# Substitutions in a nanobody against a MurR/RpiR family regulator

The target is a MurR/RpiR family transcriptional regulator from Shinella, possibly a single domain of it.

Target sequence: MPTIQKLKEQIARGEHSFGVEQQRALSLLFDHPDVAAFGRLPSVANRCGVSQTTIVHLAKKAGFLGFKEMRAAFQRHLLERSSYCSPQGSVD

Starting nanobody, numbered sequentially along its chain: QVQLQESGGGLVQAGGSLRLSCAASGNISSIKAMGWYRQAPGKEREFVAAITRRGRTYYADSVKGRFTISRDNAKNTVYLQMNSLKPEDTAVYYCASDLQEYWGQGTQVTVSS

Co-folded model of the target and the binder:
């Protein structure tokens, strides 16, 4: 499963082919990771202005099993940012 | 491994205030964030607020400006100050750590009109 940081790097290098709505949704979620980290699928879709199906499909295209796994990745991303500073890179 | 104990729930009239507390115990040194979720009858559990170890806060849109989450590190306790309460805030409020990994037993908040 990719980390959010690796996903951002892959997108920046053109390694994913997201549709226009998916790109817009991902941009919002990268700017506001709390939306994905704390939200349920209907609220995330509404906040991104897309369908729930669009969120599920973008999660799978990004390399997650589905929305729940993508949410977990955003949750880890938030915890890493808030623990801050450069952790050793190993969690356990 | 982590135990969370909520308190402070009760019955309050619309426009009133309550302060919920969540005391963490057990293996608490690894906790990176704590927060509150709520579940109204017949609805799914929803996010209310969270605070990270460094003090960063997050709120659901429905409670922004009315609820304030805070943390007392010395007591390993997180508080949710709920002001301007509405009947729609009626729910069981659950404390959670590490973004939903550990949960408390819940405390009932009932807001009467």
């Amino acid at each position: 499963m990719p980390t959010i940081q690796k996903l951002k790097e892959q997108i920046a290098r053109g390694e994913h082919s997201f549709g226009v709505e998916q790109q817009r949704a991902l941009s919002l979620l990268f700017d506001h990771p709390d939306v994905a980290a704390f939200g349920r699928l209907p609220s995330v879709a509404n906040r991104c202005g897309v369908s729930q199906t669009t969120i599920v499909h973008l999660a799978k295209k990004a390399g997650f099993l589905g929305f729940k796994e993508m949410r977990a990745a955003f949750q880890r991303h938030l915890l890493e940012r808030s623990s801050y500073c450069s952790p050793q890179g190993s969690v356990d | 491994q982590v135990q969370l104990q909520e308190s402070g729930g009760g019955l309050v009239q619309a426009g009133g205030s309550l302060r919920l507390s969540c005391a963490a115990s057990g293996n608490i040194s690894s906790i990176k964030a704590m927060g509150w979720y709520r579940q109204a009858p017949g609805k799914e559990r929803e996010f209310v607020a969270a605070i990270t170890r460094r003090g960063r806060t997050y709120y659901a849109d429905s409670v922004k400006g009315r609820f304030t989450i805070s943390r007392d590190n010395a007591k390993n306790t997180v508080y949710l100050q709920m002001n301007s309460l509405k009947p729609e805030d009626t729910a069981v409020y659950y404390c959670a750590s590490d973004l939903q990994e550990y949960w408390g037993q819940g405390t009932q908040v009932t807001v009467s009109s």

All structures and binding effects described here are computed, and none has been measured.

## 1. Lys32Phe/Arg54Tyr

The Lys32Phe/Arg54Tyr variant is one to drop, as it is predicted to bind worse than the starting nanobody, our first working design. It trades positive charges in CDR1 and CDR2 for aromatic rings. Neither nanobody can be placed reliably on the target, so contacts cannot explain the loss.

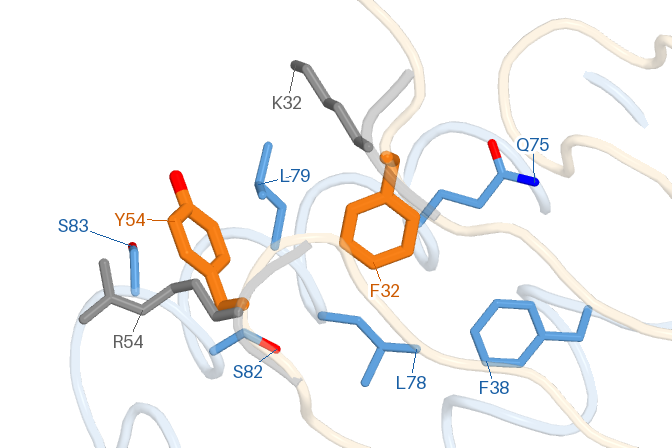
Arg54Tyr and Lys32Phe near target Phe38, Leu78, Leu79 and Ser82, with the old binder laid onto the new pose, old side chains in gray, new ones in orange and target residues in blue. Dashes in these pictures mark polar contacts in a single prediction; only those that persist from model to model count as bonds in the text.

## 2. Tyr58Asn/Gln100Tyr

The binder bearing Tyr58Asn/Gln100Tyr is expected to engage the target less tightly than the working design does. CDR2 gives up an aromatic ring for a small amide, while CDR3 gains a ring in place of an amide. The binding mode remains uncertain, and either substitution could be responsible.

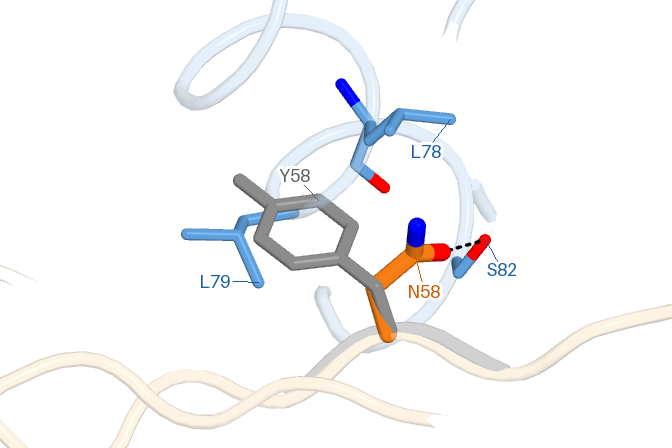
Tyr58Asn near target Leu78, Leu79 and Ser82, with the old binder laid onto the new pose.

## 3. Lys32Val

Lys32Val gives a worse binder in the prediction. A long, flexible, charged side chain in CDR1 becomes short, branched and nonpolar. No trustworthy interface shows why this hurts, but added hydrophobicity here is evidently not enough to settle the nanobody.

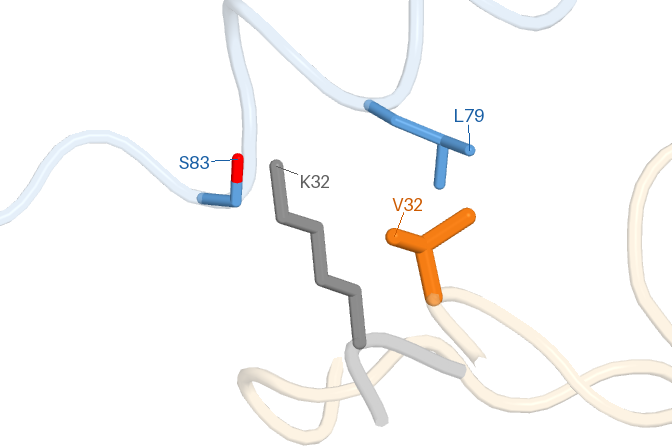
Lys32Val with target Leu79 and Ser83.

## 4. Arg53Ile

The binder bearing Arg53Ile is predicted to perform much like the working design, which stays as it is. The new isoleucine in CDR2 makes no consistent contact with the target. A nonpolar side chain helps mainly when it is buried, and this one seems to find no partner.

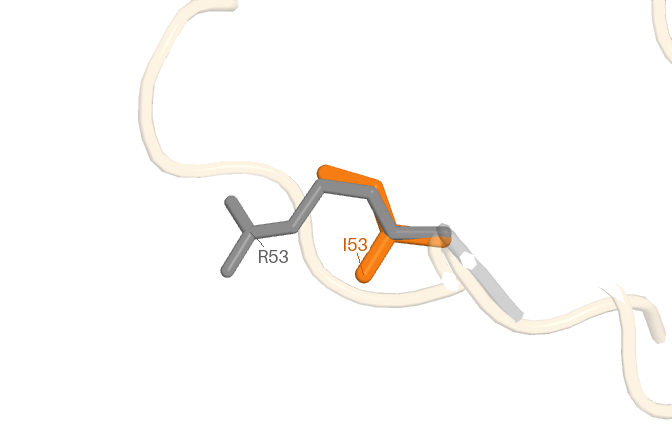
Arg53Ile, with the old binder laid onto the new pose and no target residue near enough to draw.

## 5. Thr52Glu/Arg54Lys

The Thr52Glu/Arg54Lys variant is set aside, with weaker predicted binding. Lysine keeps the positive charge at binder position 54, whereas glutamate brings a new negative charge into CDR2. Glutamate is the more drastic change, but without a dependable pose or separate mutants it cannot be blamed alone.

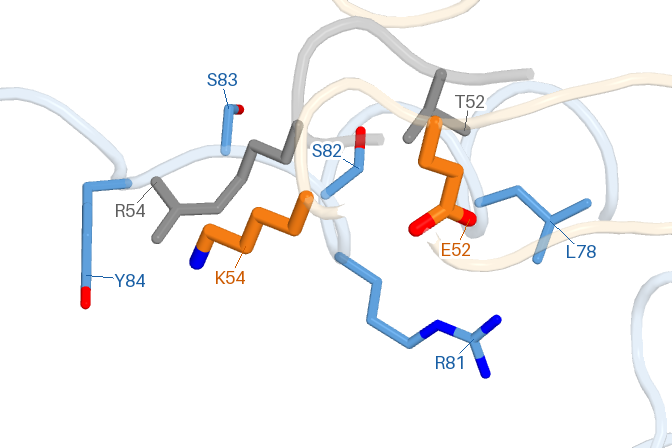
Arg54Lys and Thr52Glu with target Leu78, Arg81, Ser82, Ser83 and Tyr84.

## 6. Leu99Val

With Leu99Val, the binder is modelled as holding the target less tightly than the working design does. This CDR3 side chain stays nonpolar but becomes shorter. Its partners are unresolved, so we can only infer that size or reach may matter here.

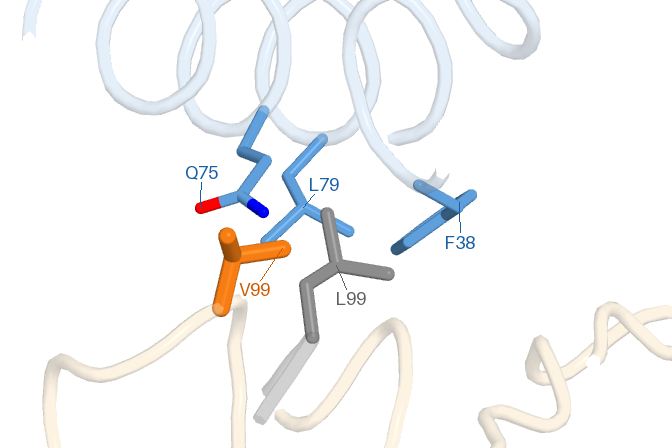
Leu99Val with target Phe38, Gln75 and Leu79.

## 7. Tyr58Asp

Tyr58Asp lowers predicted binding. A broad aromatic side chain in CDR2 gives way to a small carboxylate, which is costly to bury. The pose is still in doubt, but this mutant isolates position 58 and suggests that the ring is useful, the charge unwelcome, or both.

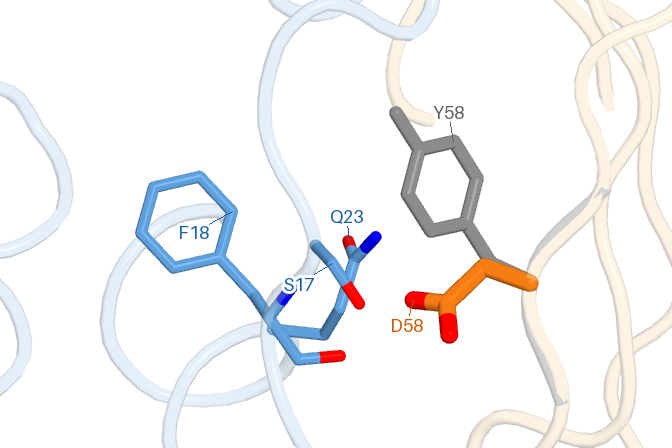
Tyr58Asp near target Ser17, Phe18 and Gln23, with the old binder laid onto the new pose.

## 8. Arg54Gln

The binder bearing Arg54Gln performs about like the working design in the calculation and is not adopted. Glutamine removes a CDR2 charge while remaining long and polar. That charge appears dispensable for now, although neither version docks convincingly.

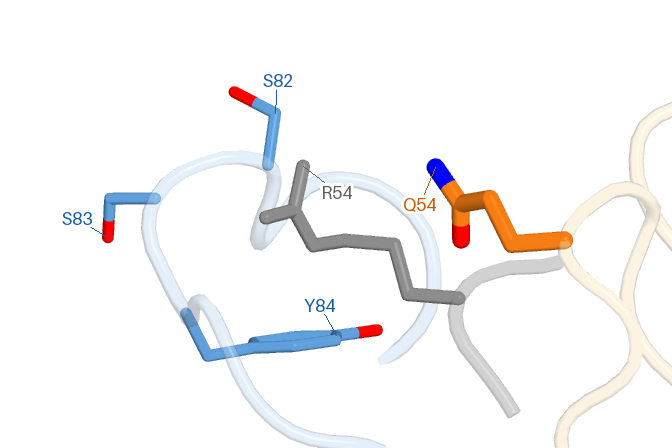
Arg54Gln with target Ser82, Ser83 and Tyr84.

## 9. Lys32Ile/Leu99Arg

The Lys32Ile/Leu99Arg variant is predicted to bind worse and is discarded. In effect, a positive charge moves from CDR1 to CDR3 and a nonpolar side chain moves the other way. There are no reliable contacts to interpret, and since each position has already suffered from a single substitution, both may contribute.

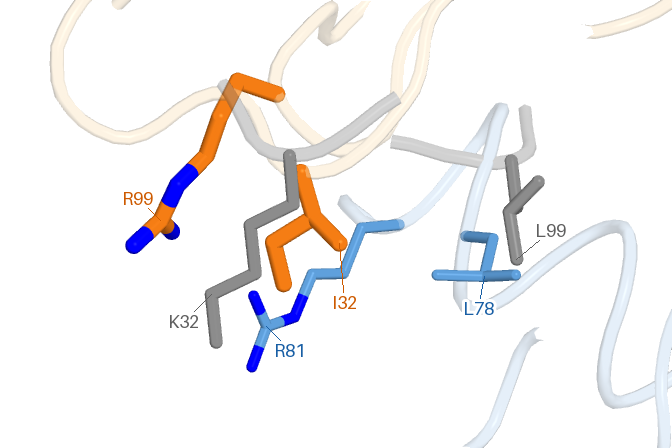
Leu99Arg and Lys32Ile near target Leu78 and Arg81, with the old binder laid onto the new pose.

## 10. Tyr58Arg/Leu99Thr

The binder bearing Tyr58Arg/Leu99Thr is expected to grip the target less firmly than the working design does. CDR2 exchanges its ring for a charge, and the CDR3 leucine becomes smaller and more polar. Losing nonpolar surface is a plausible cause, though the placement is too uncertain to confirm it.

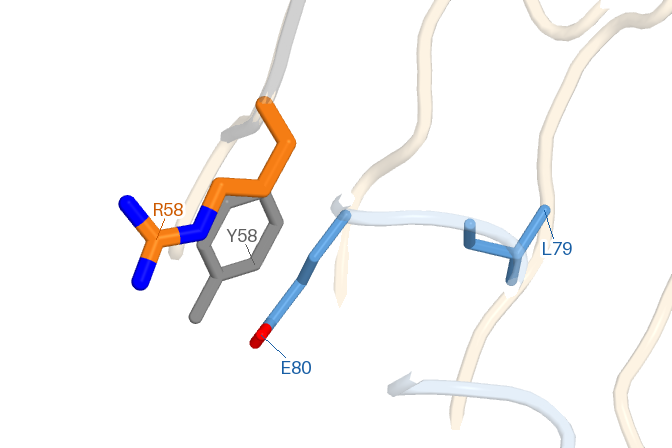
Tyr58Arg near target Leu79 and Glu80, with the old binder laid onto the new pose.

## 11. Arg54Thr/Arg56His

Arg54Thr/Arg56His brings no real change in predicted binding and is not carried forward. Both CDR2 arginines become shorter, largely uncharged residues, and the nanobody still lacks a well-defined position. Simply reducing this loop's positive charge does not seem to help.

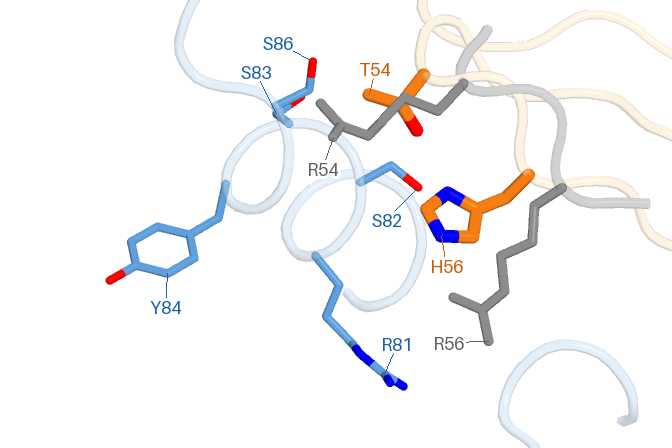
Arg54Thr and Arg56His with target Arg81, Ser82, Ser83, Tyr84 and Ser86.

## 12. Arg54Leu/Tyr58Met

The binder bearing Arg54Leu/Tyr58Met is predicted to underperform the working design. Both new CDR2 residues are nonpolar, but flexible methionine lacks tyrosine's flat face and hydroxyl. Contacts again offer no explanation. Every mutant lacking Tyr58 has so far fared worse, while position 54 has tolerated some changes, which casts suspicion on the lost ring.

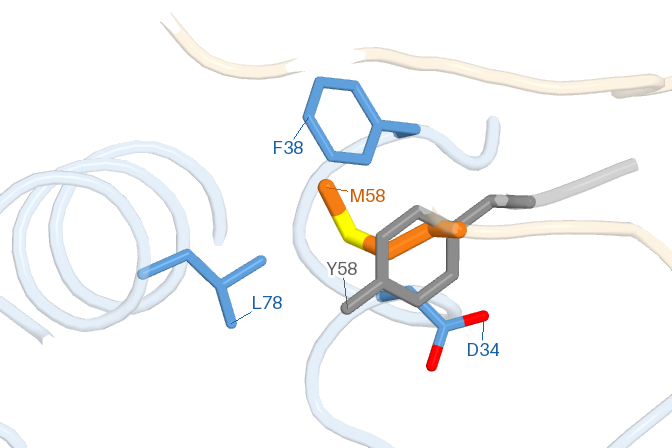
Tyr58Met with target Asp34, Phe38 and Leu78.

## 13. Leu99Phe

The Leu99Phe variant is a keeper: it is predicted to bind better and becomes the working design. Where the leucine had no dependable placement, the phenylalanine in CDR3 rests against target Ala37, Phe38, Gln75 and Leu79.

These helical residues lie in two separate stretches of the target sequence and together offer a mostly nonpolar surface. A large, rigid ring can plausibly span it better than leucine does. That reading fits the loss with the smaller valine, and also the losses in the double mutants carrying threonine or arginine here.

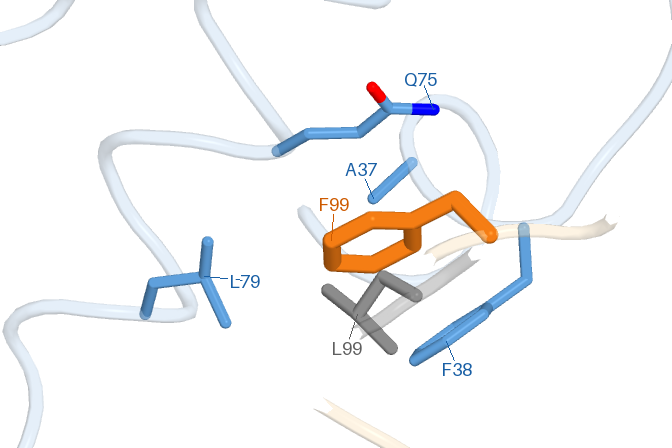
Leu99Phe with target Ala37, Phe38, Gln75 and Leu79.

## 14. Arg56Asn/Tyr58Arg

The binder bearing Arg56Asn/Tyr58Arg is predicted to engage the target far less tightly than the working design does, and it is rejected. Before the change, binder Tyr58 lies against target Asp34, Phe38 and Leu78, while binder Arg56 sits close to the like-charged target Arg81. Afterward, the complex no longer has a reliable arrangement.

Removing Arg56 should, if anything, ease repulsion. The likelier culprit is therefore the replacement of a well-seated ring with a charged side chain, in keeping with the earlier results at position 58. This pair does not separate the two effects, however.

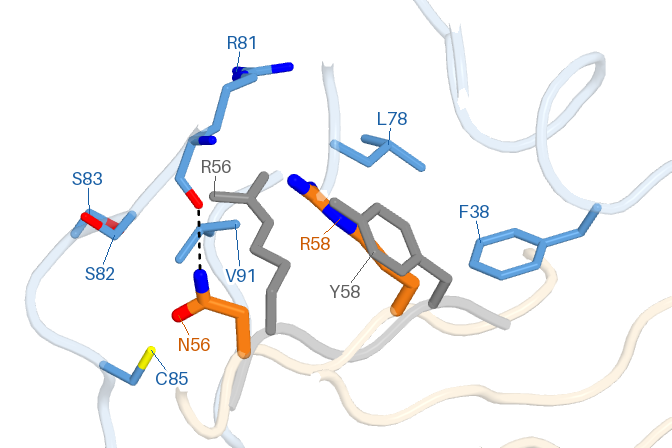
Tyr58Arg and Arg56Asn with target Phe38, Leu78, Arg81, Ser82 and Ser83.

## 15. Lys32Thr

Lys32Thr leaves predicted binding about the same, so the working design keeps its lysine. Both side chains lean on target Leu79 from CDR1, presumably lysine through its hydrocarbon stem and threonine through its methyl group. The charge seems unnecessary for this contact. Similarly shaped valine did worse in the starting nanobody, so polarity or the surrounding design may also matter.

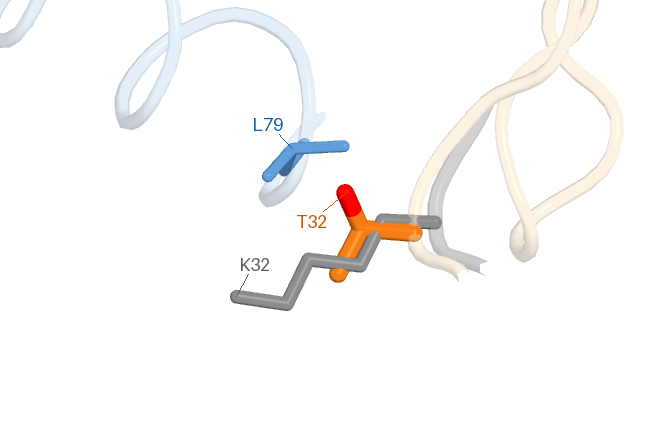
Lys32Thr with target Leu79.

## 16. Thr52Leu/Arg56Lys

The binder bearing Thr52Leu/Arg56Lys outperforms the working design by a large predicted margin and takes its place. In CDR2, Thr52 only grazes target Leu78, whereas Leu52 nestles against both Leu78 and Leu79. Lys56 lightly brushes target Ser82, and the close approach of like charges between binder Arg56 and target Arg81 is gone.

The nanobody also repositions. Its Arg54 now lies against target Ser83 and hydrogen bonds to that residue's backbone, and its Gln100 gains a hydrogen bond to the backbone of target Ala37. Better nonpolar packing, reduced repulsion and these new bonds could all contribute, so neither substitution can claim the gain alone.

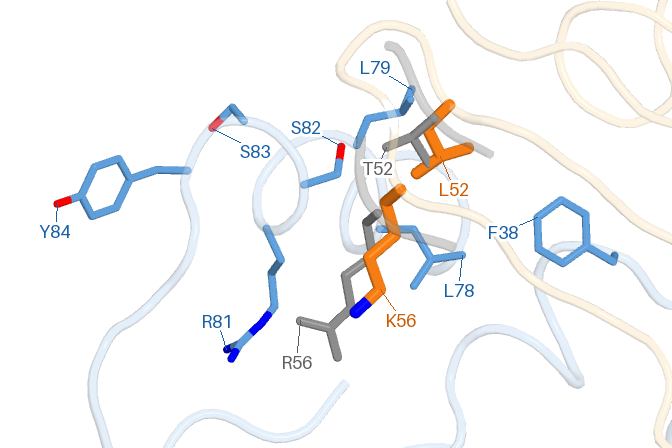
Thr52Leu and Arg56Lys with target Phe38, Leu78, Leu79, Arg81 and Ser82.

## 17. Lys32Thr/Asp98Asn

The Lys32Thr/Asp98Asn variant is predicted to bind better and is kept as the new working design. Binder Thr32 preserves the contact with target Leu79. In CDR3, neither Asp98 nor Asn98 touches the target consistently. Elsewhere, binder Arg54 loses its hydrogen bond to the target Ser83 backbone, and binder Gln100 loses its hydrogen bond and packing with target Arg71.

These contacts do not account for the improvement. Lys32Thr was neutral by itself, which hints at an indirect effect of neutralizing Asp98, perhaps on loop shape. That test used an earlier design, though, and Asp98Asn has not been tried alone.

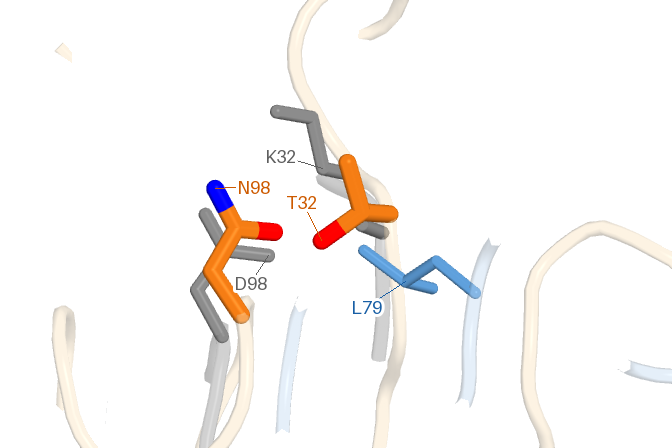
Lys32Thr and Asp98Asn with target Leu79.

## 18. Arg54Gly/Gln100Gly

The binder bearing Arg54Gly/Gln100Gly is expected to hold the target less tightly than the working design does, and is not retained. In CDR2, Arg54 only skims target Ser82, Ser83 and Tyr84, and glycine keeps a faint touch on Ser82. In CDR3, Gln100 hydrogen bonds to target Gln75 and the backbone of Ala37 and Phe38, whereas glycine makes no lasting contact. The binder also moves on the target.

Glutamine's amide can both donate and accept hydrogen bonds, so its removal is the more likely cause. Extra loop flexibility from either glycine may add to the cost.

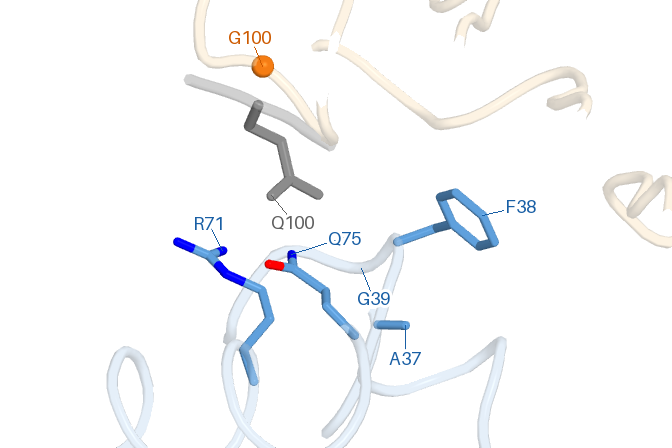
Gln100Gly with target Ala37, Phe38, Gly39, Arg71 and Gln75.

## 19. Leu52Met/Gly55Ala

Leu52Met/Gly55Ala yields a weaker predicted binder, and the working design stands. Binder Leu52 at this stage rests on target Leu78, and the longer methionine extends to Leu79 and Ser82 as well. Further along CDR2, Gly55 lightly meets target Tyr84, a contact that alanine does not maintain.

Touching more residues need not mean a better fit. Methionine may pay for its flexibility, or alanine may strain a turn that suits glycine, and this mutant cannot distinguish the two.

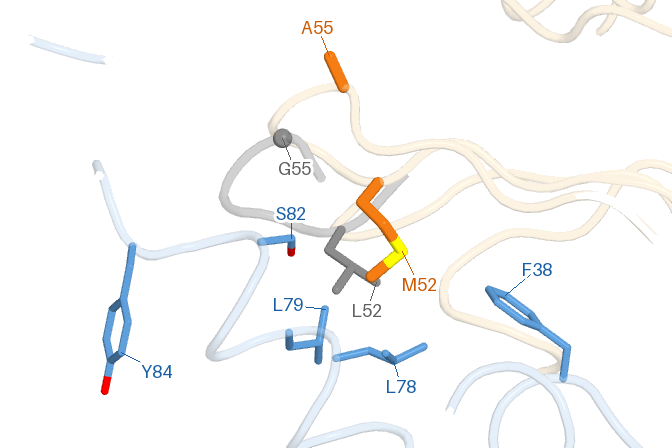
Leu52Met and Gly55Ala with target Phe38, Leu78, Leu79, Ser82 and Tyr84.

## The resulting design and what the target favors

The best design overall is mutant 17, which carries Lys32Thr/Thr52Leu/Arg56Lys/Asp98Asn/Leu99Phe. It is predicted to bind far better than the starting nanobody, and its interface is modelled with confidence.

Final sequence: QVQLQESGGGLVQAGGSLRLSCAASGNISSITAMGWYRQAPGKEREFVAAILRRGKTYYADSVKGRFTISRDNAKNTVYLQMNSLKPEDTAVYYCASNFQEYWGQGTQVTVSS

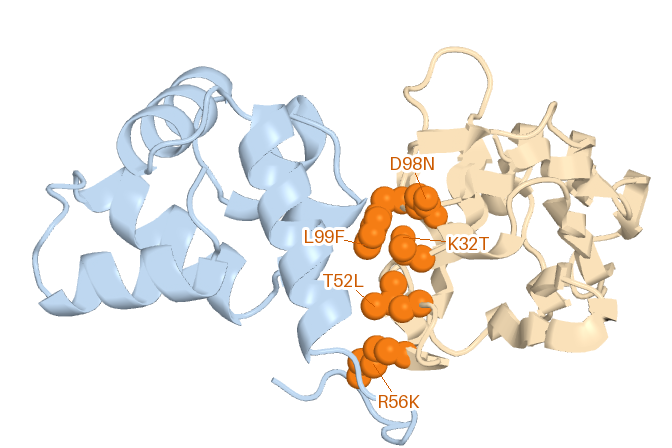
The whole final complex, with the target in pale blue, the binder in pale orange and side chains that differ from the start as orange spheres.

The predictions favor covering the target's nonpolar helical surface around Phe38, Leu78 and Leu79. Binder position 99 does best with a large aromatic ring, phenylalanine, against target Ala37, Phe38, Gln75 and Leu79. Position 58 favors its tyrosine, against target Asp34, Phe38 and Leu78. Leucine at 52 meets target Leu78, although its benefit was seen only together with Lys56. Either threonine or lysine at 32 can supply the contact with target Leu79. Binder Phe47 in the framework and Ala50 in CDR2 also lie against target Phe38, but neither was varied.

Polar contacts complete the interface. Binder position 100 appears to want an amide such as glutamine, bonding to target Gln75 and the backbone of Ala37 and Phe38. The untested framework residue Glu44 forms a salt bridge with target Arg40.

The predictions argue against shrinking or charging binder positions 58 and 99. More tentatively, since these changes came in pairs, they disfavor glutamate or methionine at 52, alanine at 55, the loss of Gln100, and an arginine at 56 close to target Arg81.